The target is small ribosomal subunit protein uS4 from Pseudomonadota.

Target sequence: MQLREKQKVRRIYGVLEKQFRNYYKEAARLKGATGENLLQLLECRLDNVVYRMGFGSTRAEARQLVAHKGILINNAVVNIPSYQVKPGDVVSIREKAKKQLRVQAALSLAEQRGEPVWIEVNNEKLEGTFKAKPERADLSSEINENLIVELYSK

Starting minibinder sequence: GDSELLAIQEAILVKDIDDSYDVIVELTEKLRDGELDDFEAEDLVLAITDYRNTVRNLREVRAKQ

Backbone model:
């Protein structure tokens, strides 16, 4: 059960075990609930933020867009999928990347998912603002992060 | 500044390379021994992809410094 939940969350965010364990350690060090801190660290990953903004159809596609220099943070190229996005950061798509059919397909699918409350997207400019770290209530109720914390705390 | 951002990026990339390389080594040993399950096979592909992209990115960052 604990191991299954960890593997589920790792698969959702596309994060390797060593990276995931490092996020747990940081989450445990930070003040507040470790489980919520862990989910926030995962949500702050650039590849995840690009997906949440609707610029990639999947987190894997968002990761490819990031890795191949399709994404700007505050008008500077950042091609590191694990980069931690901070509140106030503006994430935009490089002009050349806007024309890709994959990006257009992603925007169509994102309309079906709905826009997260901690993100604001200008669909005309293909530009999003990461307003705040998401609160636990804004994140999937199907994740039981306490099982993951219990697994790593033994 | 730009110089400070490049240093931050380099530090992240170096750590990401080490993390992905360690996963590749571990899972390749399991593959050799016939013990790699389907989930681990997917992880191996992800680790190789991340490693290749990260090495390329690190070379580019260092070239700008």
């Amino acid at each position: 059960m604990q191991l299954r939940e960890k593997q589920k969350v790792r698969r959702i965010y596309g994060v390797l075990e060593k990276q995931f364990r490092n996020y747990y350690k940081e989450a445990a060090r930070l003040k507040g609930a470790t489980g919520e801190n862990l989910l926030q660290l995962l949500e702050c990953r650039l590849d995840n933020v690009v997906y949440r903004m609707g610029f990639g159809s999947t987190r894997a596609e968002a990761r490819q867009l990031v890795a191949h220099k399709g994404i700007l943070i505050n008008n500077a190229v950042v091609n590191i999928p694990s980069y931690q996005v901070k509140p106030g950061d503006v994430v935009s798509i490089r002009e050349k990347a806007k024309k890709q059919l994959r990006v257009q397909a992603a925007l169509s699918l994102a309309e079906q998912r709905g826009e997260p409350v901690w993100i604001e997207v200008n669909n005309e400019k293909l530009e999003g603002t990461f307003k705040a770290k998401p609160e636990r209530a804004d994140l999937s109720s199907e994740i039981n992060e306490n099982l993951i914390v219990e697994l790593y705390s033994k | 500044g730009d110089s400070e951002l490049l240093a931050i990026q380099e530090a992240i990339l170096v750590k990401d390379i080490d993390d992905s390389y360690d996963v590749i080594v571990e899972l390749t040993e399991k593959l050799r021994d016939g013990e790699l399950d389907d989930f681990e096979a997917e992880d191996l592909v992800l680790a190789i992809t991340d490693y290749r992209n990260t090495v390329r990115n690190l070379r580019e960052v260092r070239a700008k410094q």

All structures and binding changes described here are computed predictions, not measurements.

The first variant, Asn53Asp, alters a residue on the binder's second helix that only grazes target Ala67. Under this mutation, the predicted interface becomes neither stronger nor weaker. The aspartate is just as peripheral, so its charge probably has little to act on. The starting design remains the incumbent.

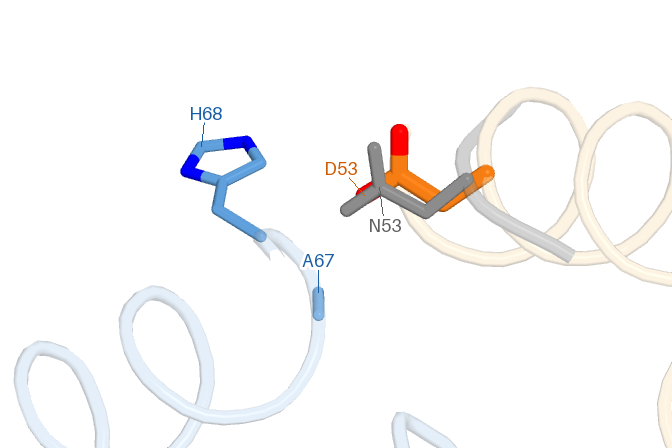
Asn53Asp near target Ala67 and His68, with the old side chain gray, the new one orange and target residues blue. Only one of the repeated predictions is pictured each time, with dashes for its possible hydrogen bonds; the description keeps to bonds found in a majority of the models.

Asp43Gln, also on helix 2, replaces an aspartate that forms a salt bridge with target Arg10. The prediction marks this as probably a neutral change, and it is not kept. Glutamine hydrogen-bonds to the same arginine, which seems to compensate for the lost charge pairing.

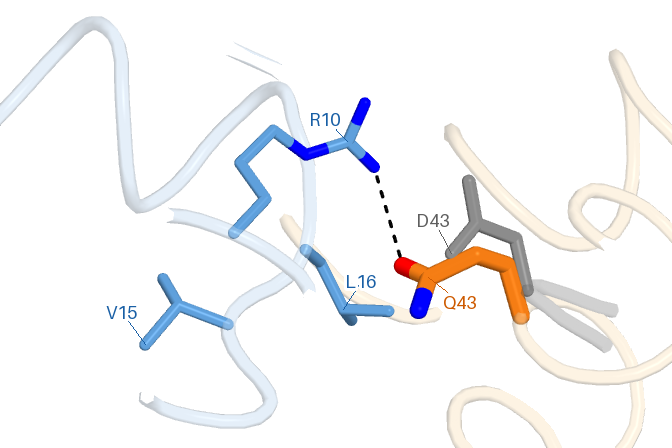
Asp43Gln with target Arg10, Val15 and Leu16.

Asn57Ser shortens a helix 2 residue that hydrogen-bonds to the backbone and side chain of target Asn79. This variant is predicted to bind better and becomes the incumbent. Serine keeps the side-chain bond, and binder Glu60 gains its own hydrogen bond to Asn79, perhaps because the smaller residue leaves it room.

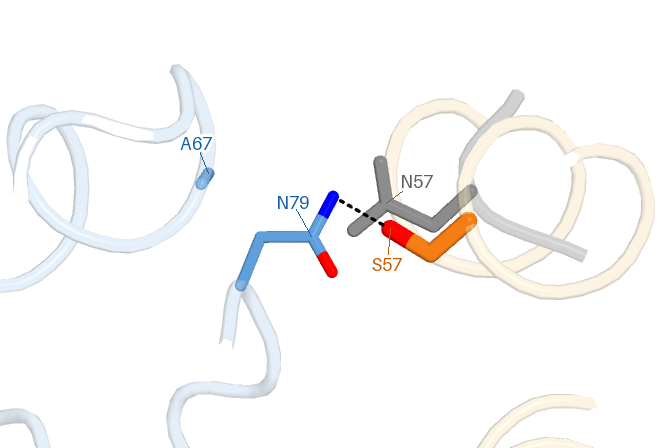
Asn57Ser with target Ala67 and Asn79.

On helix 1, Gln9Ile replaces a glutamine resting against target Ile80. The computed effect on binding is strongly detrimental. Isoleucine still meets Ile80, but the bond from binder Glu60 to target Asn79 disappears. Although a hydrophobic pairing looks attractive, the branched side chain may shift how the helices sit.

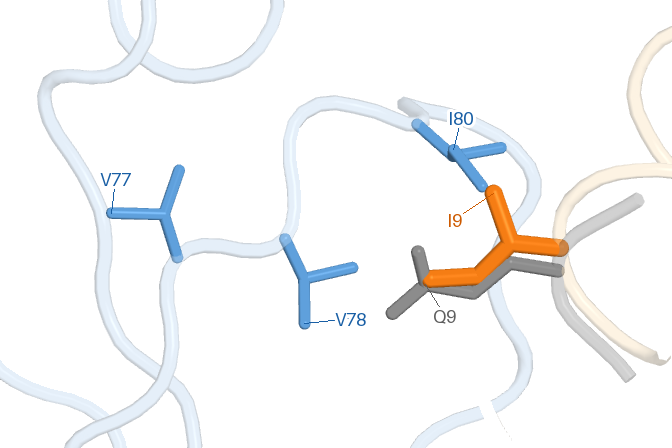
Gln9Ile with target Val77, Val78 and Ile80.

Asp43Leu puts a hydrocarbon side chain in place of the acid paired with target Arg10. The swap is expected to leave a far weaker binder. The complex cannot be modelled reliably, so the new contacts are unknown, but leucine can offer the arginine neither a charge nor a hydrogen bond.

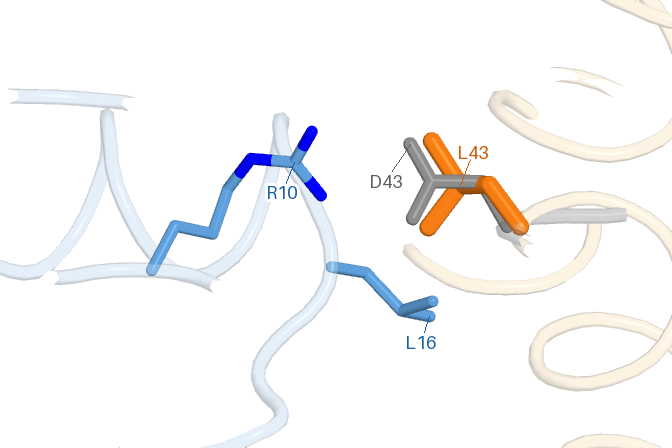
Asp43Leu with target Arg10 and Leu16.

Asp43Gln returns, now alongside Ser57, again replacing the salt bridge to target Arg10. Relative to the incumbent, the predicted interaction is about as strong, and the mutation is not adopted. Glutamine once more hydrogen-bonds to Arg10, suggesting that a neutral polar partner suffices.

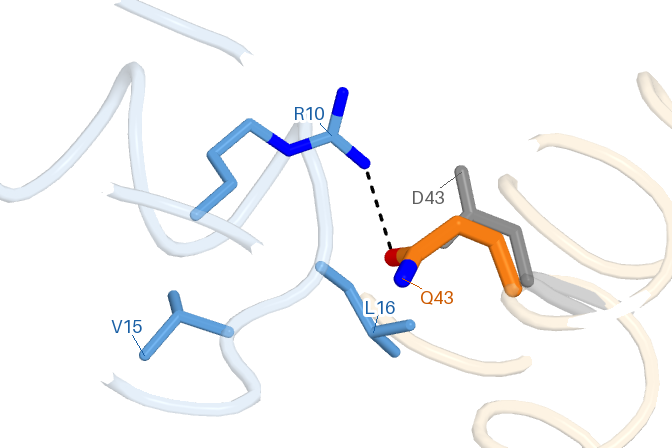
Asp43Gln beside target Arg10, Val15 and Leu16.

Ala47Leu enlarges a helix 2 residue that lies against target Leu16. Under this mutation, the modelled interface becomes much weaker. No dependable arrangement of the two proteins emerges; plausibly, alanine occupies a space too tight for leucine.

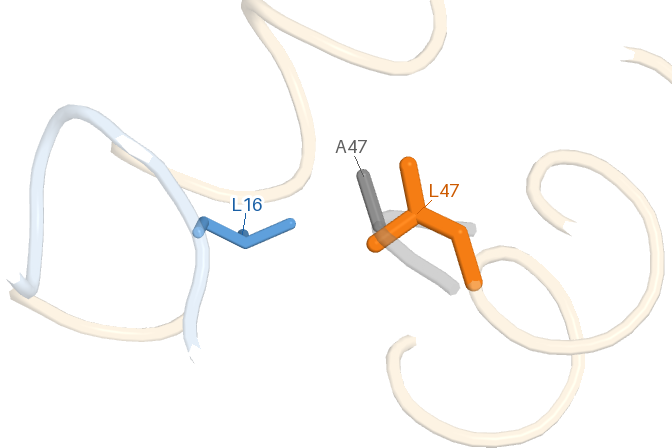
Ala47Leu with target Leu16.

Asp22Glu lengthens the helix 1 acid that pairs with target Lys18. The change is predicted to be roughly neutral and is left behind. Glutamate preserves the salt bridge and adds packing against the lysine, but binder Lys15 now lies near that same positive charge, possibly offsetting any gain.

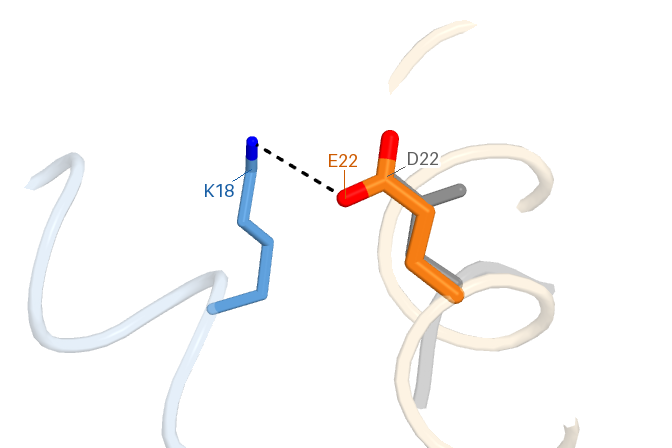
Asp22Glu with target Lys18.

Ser57His places a ring where serine hydrogen-bonds to target Asn79. This variant is predicted to bind worse. Histidine bonds to the backbone of target Ala67 and Asn79 and leans on Ala67, yet binder Val23 and Leu46 lose their packing against target Leu16, as does binder Asn53 against Ala67. The added bulk may lever the binder away elsewhere.

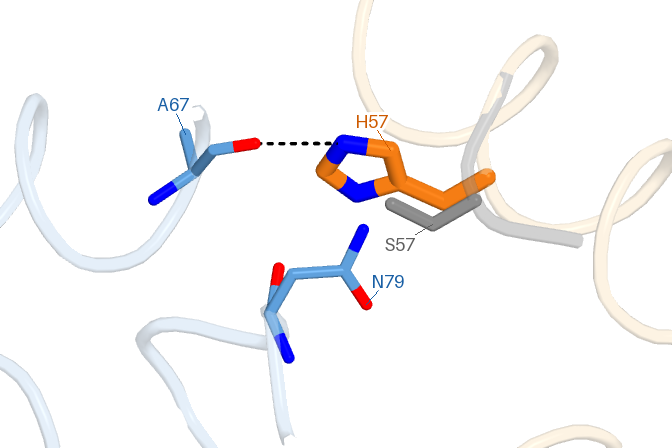
Ser57His with target Ala67 and Asn79.

Ile12Arg changes a helix 1 residue in only slight contact with target Ile80, Ser82 and Tyr83. Its effect on predicted binding is severely detrimental. Arginine settles against Ser82, and the contacts do not explain the loss, though a long, charged side chain without a partner may be costly here.

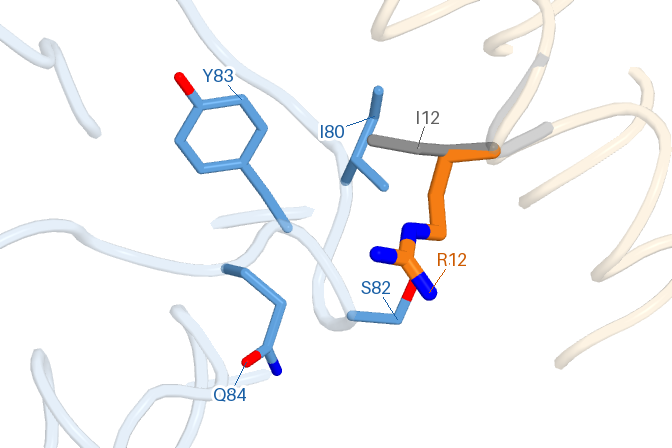
Ile12Arg with target Ile80, Ser82, Tyr83 and Gln84.

Val23Ala trims a helix 1 side chain that presses on target Leu16. The swap yields a stronger predicted binder, which becomes the incumbent and retains Ser57. Alanine scarcely reaches Leu16, binder Asp19 loses its hydrogen bond to target Asn22, and binder Lys15 approaches target Lys18. However, Ser57 gains a bond to the backbone of target Asn79, so less bulk may let the whole binder seat better.

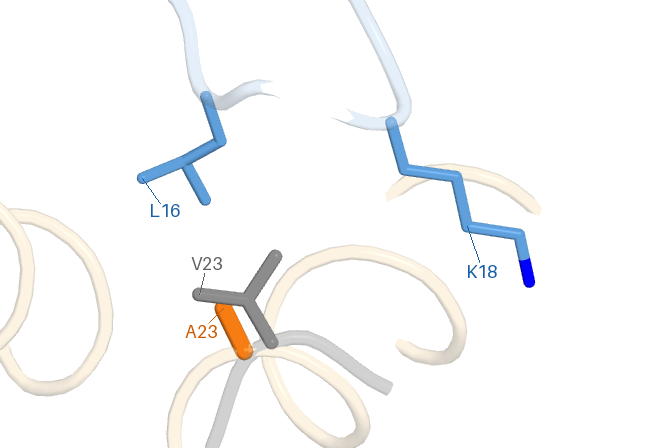
Val23Ala with target Leu16 and Lys18.

Asp43Trp replaces an aspartate that now forms salt bridges with target Arg10 and Arg11. Relative to the incumbent, the computed interaction is weaker. Tryptophan spreads over these arginines and target Gly14, Val15 and Leu16, while binder Phe39 loses its packing against target Gln7 and Arg10. Broader contact apparently cannot repay the lost polar pairing and the disturbed neighbour.

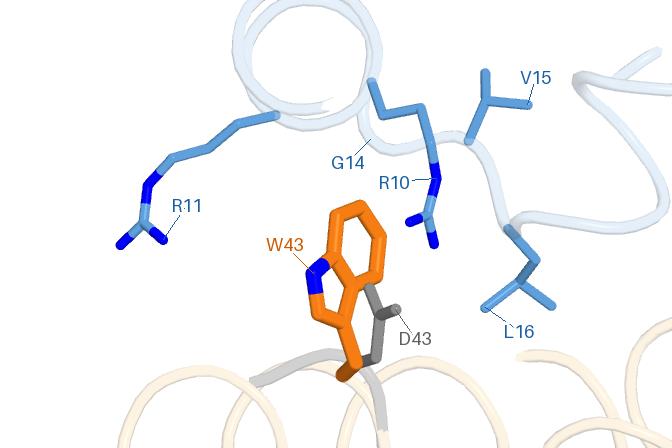
Asp43Trp with target Arg10, Arg11, Gly14, Val15 and Leu16.

Asp19Arg reverses the charge of a helix 1 residue lying against target Lys18 and Gln19. Under this mutation, the predicted interface weakens. Arginine touches the same residues and binder Arg56 gains a hydrogen bond to target His68, but binder Ala47 parts from target Leu16. A positive charge beside Lys18 is a likely liability.

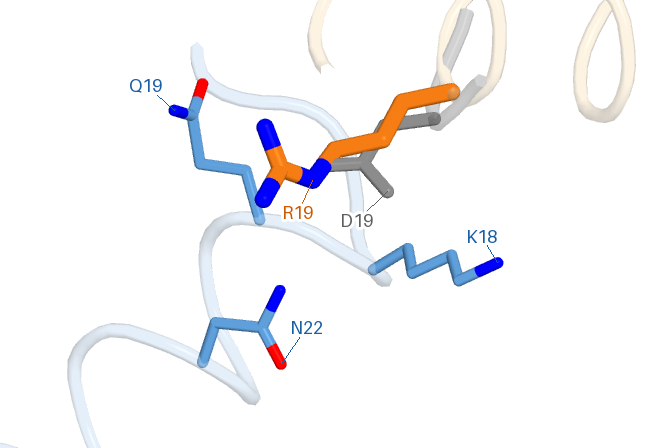
Asp19Arg with target Lys18, Gln19 and Asn22.

Ser57His is next tried alongside Ala23, where the serine bonds to both the backbone and side chain of target Asn79. The prediction points to a much worse binder. Histidine contacts target Ala67 and Asn79 and bonds to their backbone, but binder Glu60 loses its bond to Asn79. Again, a large residue here seems to make local contacts at the expense of others.

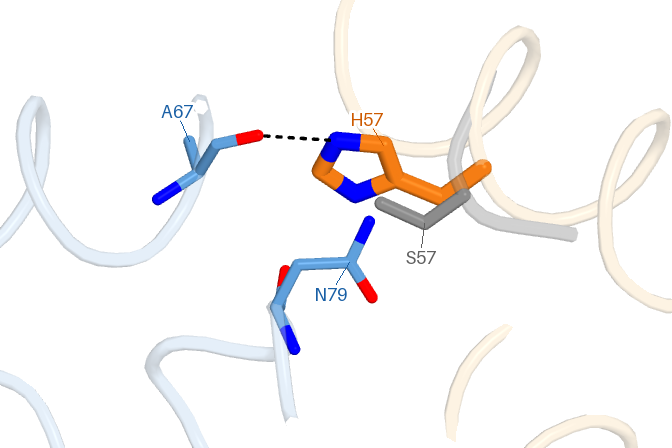
Ser57His beside target Ala67 and Asn79.

Leu5Met alters a residue early in helix 1 that merely brushes target Tyr83. This variant is predicted to bind about the same, and the incumbent stands. Methionine makes equally little contact, which suggests that the position contributes little to the interface.

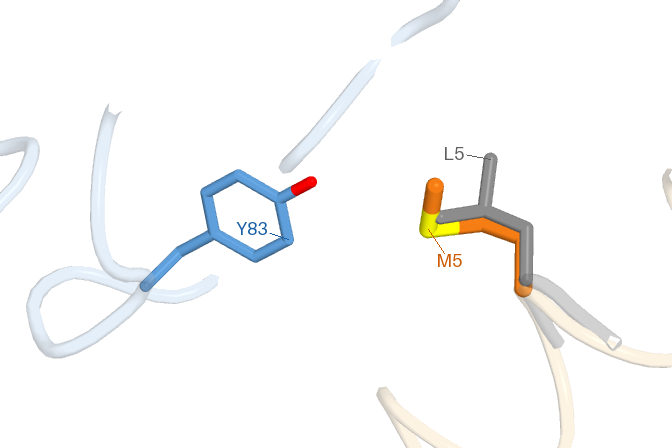
Leu5Met with target Tyr83.

Asp16Gly removes a helix 1 side chain that hydrogen-bonds to target Gln19 and Ser82. The modelled effect on binding is highly unfavorable. Glycine makes no lasting contact with the target, so the loss probably reflects the missing bonds, perhaps compounded by glycine's tendency to destabilize helices.

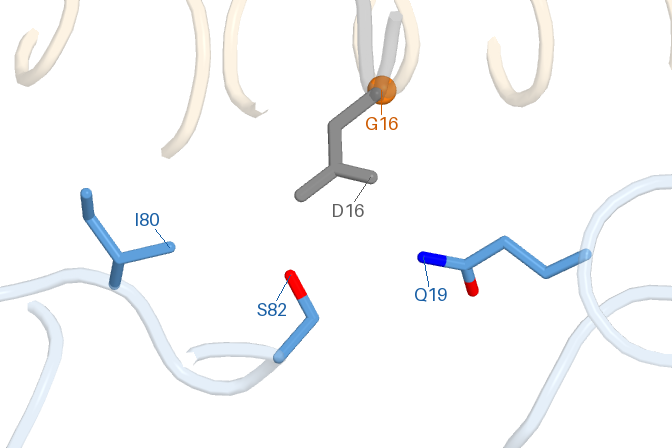
Asp16Gly with target Gln19, Ile80 and Ser82.

The best design carries only Asn57Ser and Val23Ala. Its interface is modelled with confidence, and it is predicted to bind far better than the starting design.

Final sequence: GDSELLAIQEAILVKDIDDSYDAIVELTEKLRDGELDDFEAEDLVLAITDYRNTVRSLREVRAKQ

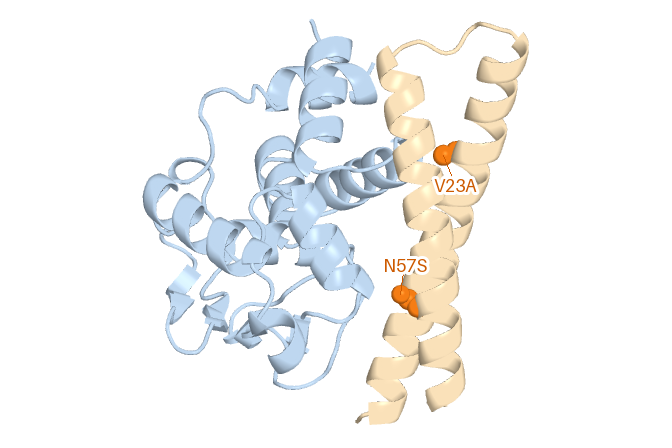
The final complex, with the target pale blue, the binder pale orange and the side chains of Ala23 and Ser57 as orange spheres.

Against this target, the predictions favor a binder that meets basic residues with acids: Asp22 for target Lys18, Glu42 for Arg11, Asp43 for Arg10 and Arg11, Asp50 for Arg63, and Glu60 for Lys69. Glutamate serves about as well at binder position 22, as does glutamine at 43 in the designs where it is tried. Hydrogen bonds extend this polar network, from binder Asp16 to target Gln19 and Ser82, from binder Arg56 to the backbone of target Ala67, and from binder Ser57 and Glu60 to target Asn79.

Packing comes from binder Gln9 and Leu13 against target Ile80, binder Leu46 and Ala47 against target Leu16, and binder Phe39 against target Gln7, Arg10 and Arg11. The predictions favor small side chains at binder positions 23, 47 and 57, with a hydrogen-bonding group at 57. They disfavor leucine or tryptophan at 43, leucine at 47, histidine at 57, arginine at 12 or 19, isoleucine at 9 and glycine at 16. More broadly, they favor side chains that let both helices sit against the target over those that add contacts at one position while disrupting others.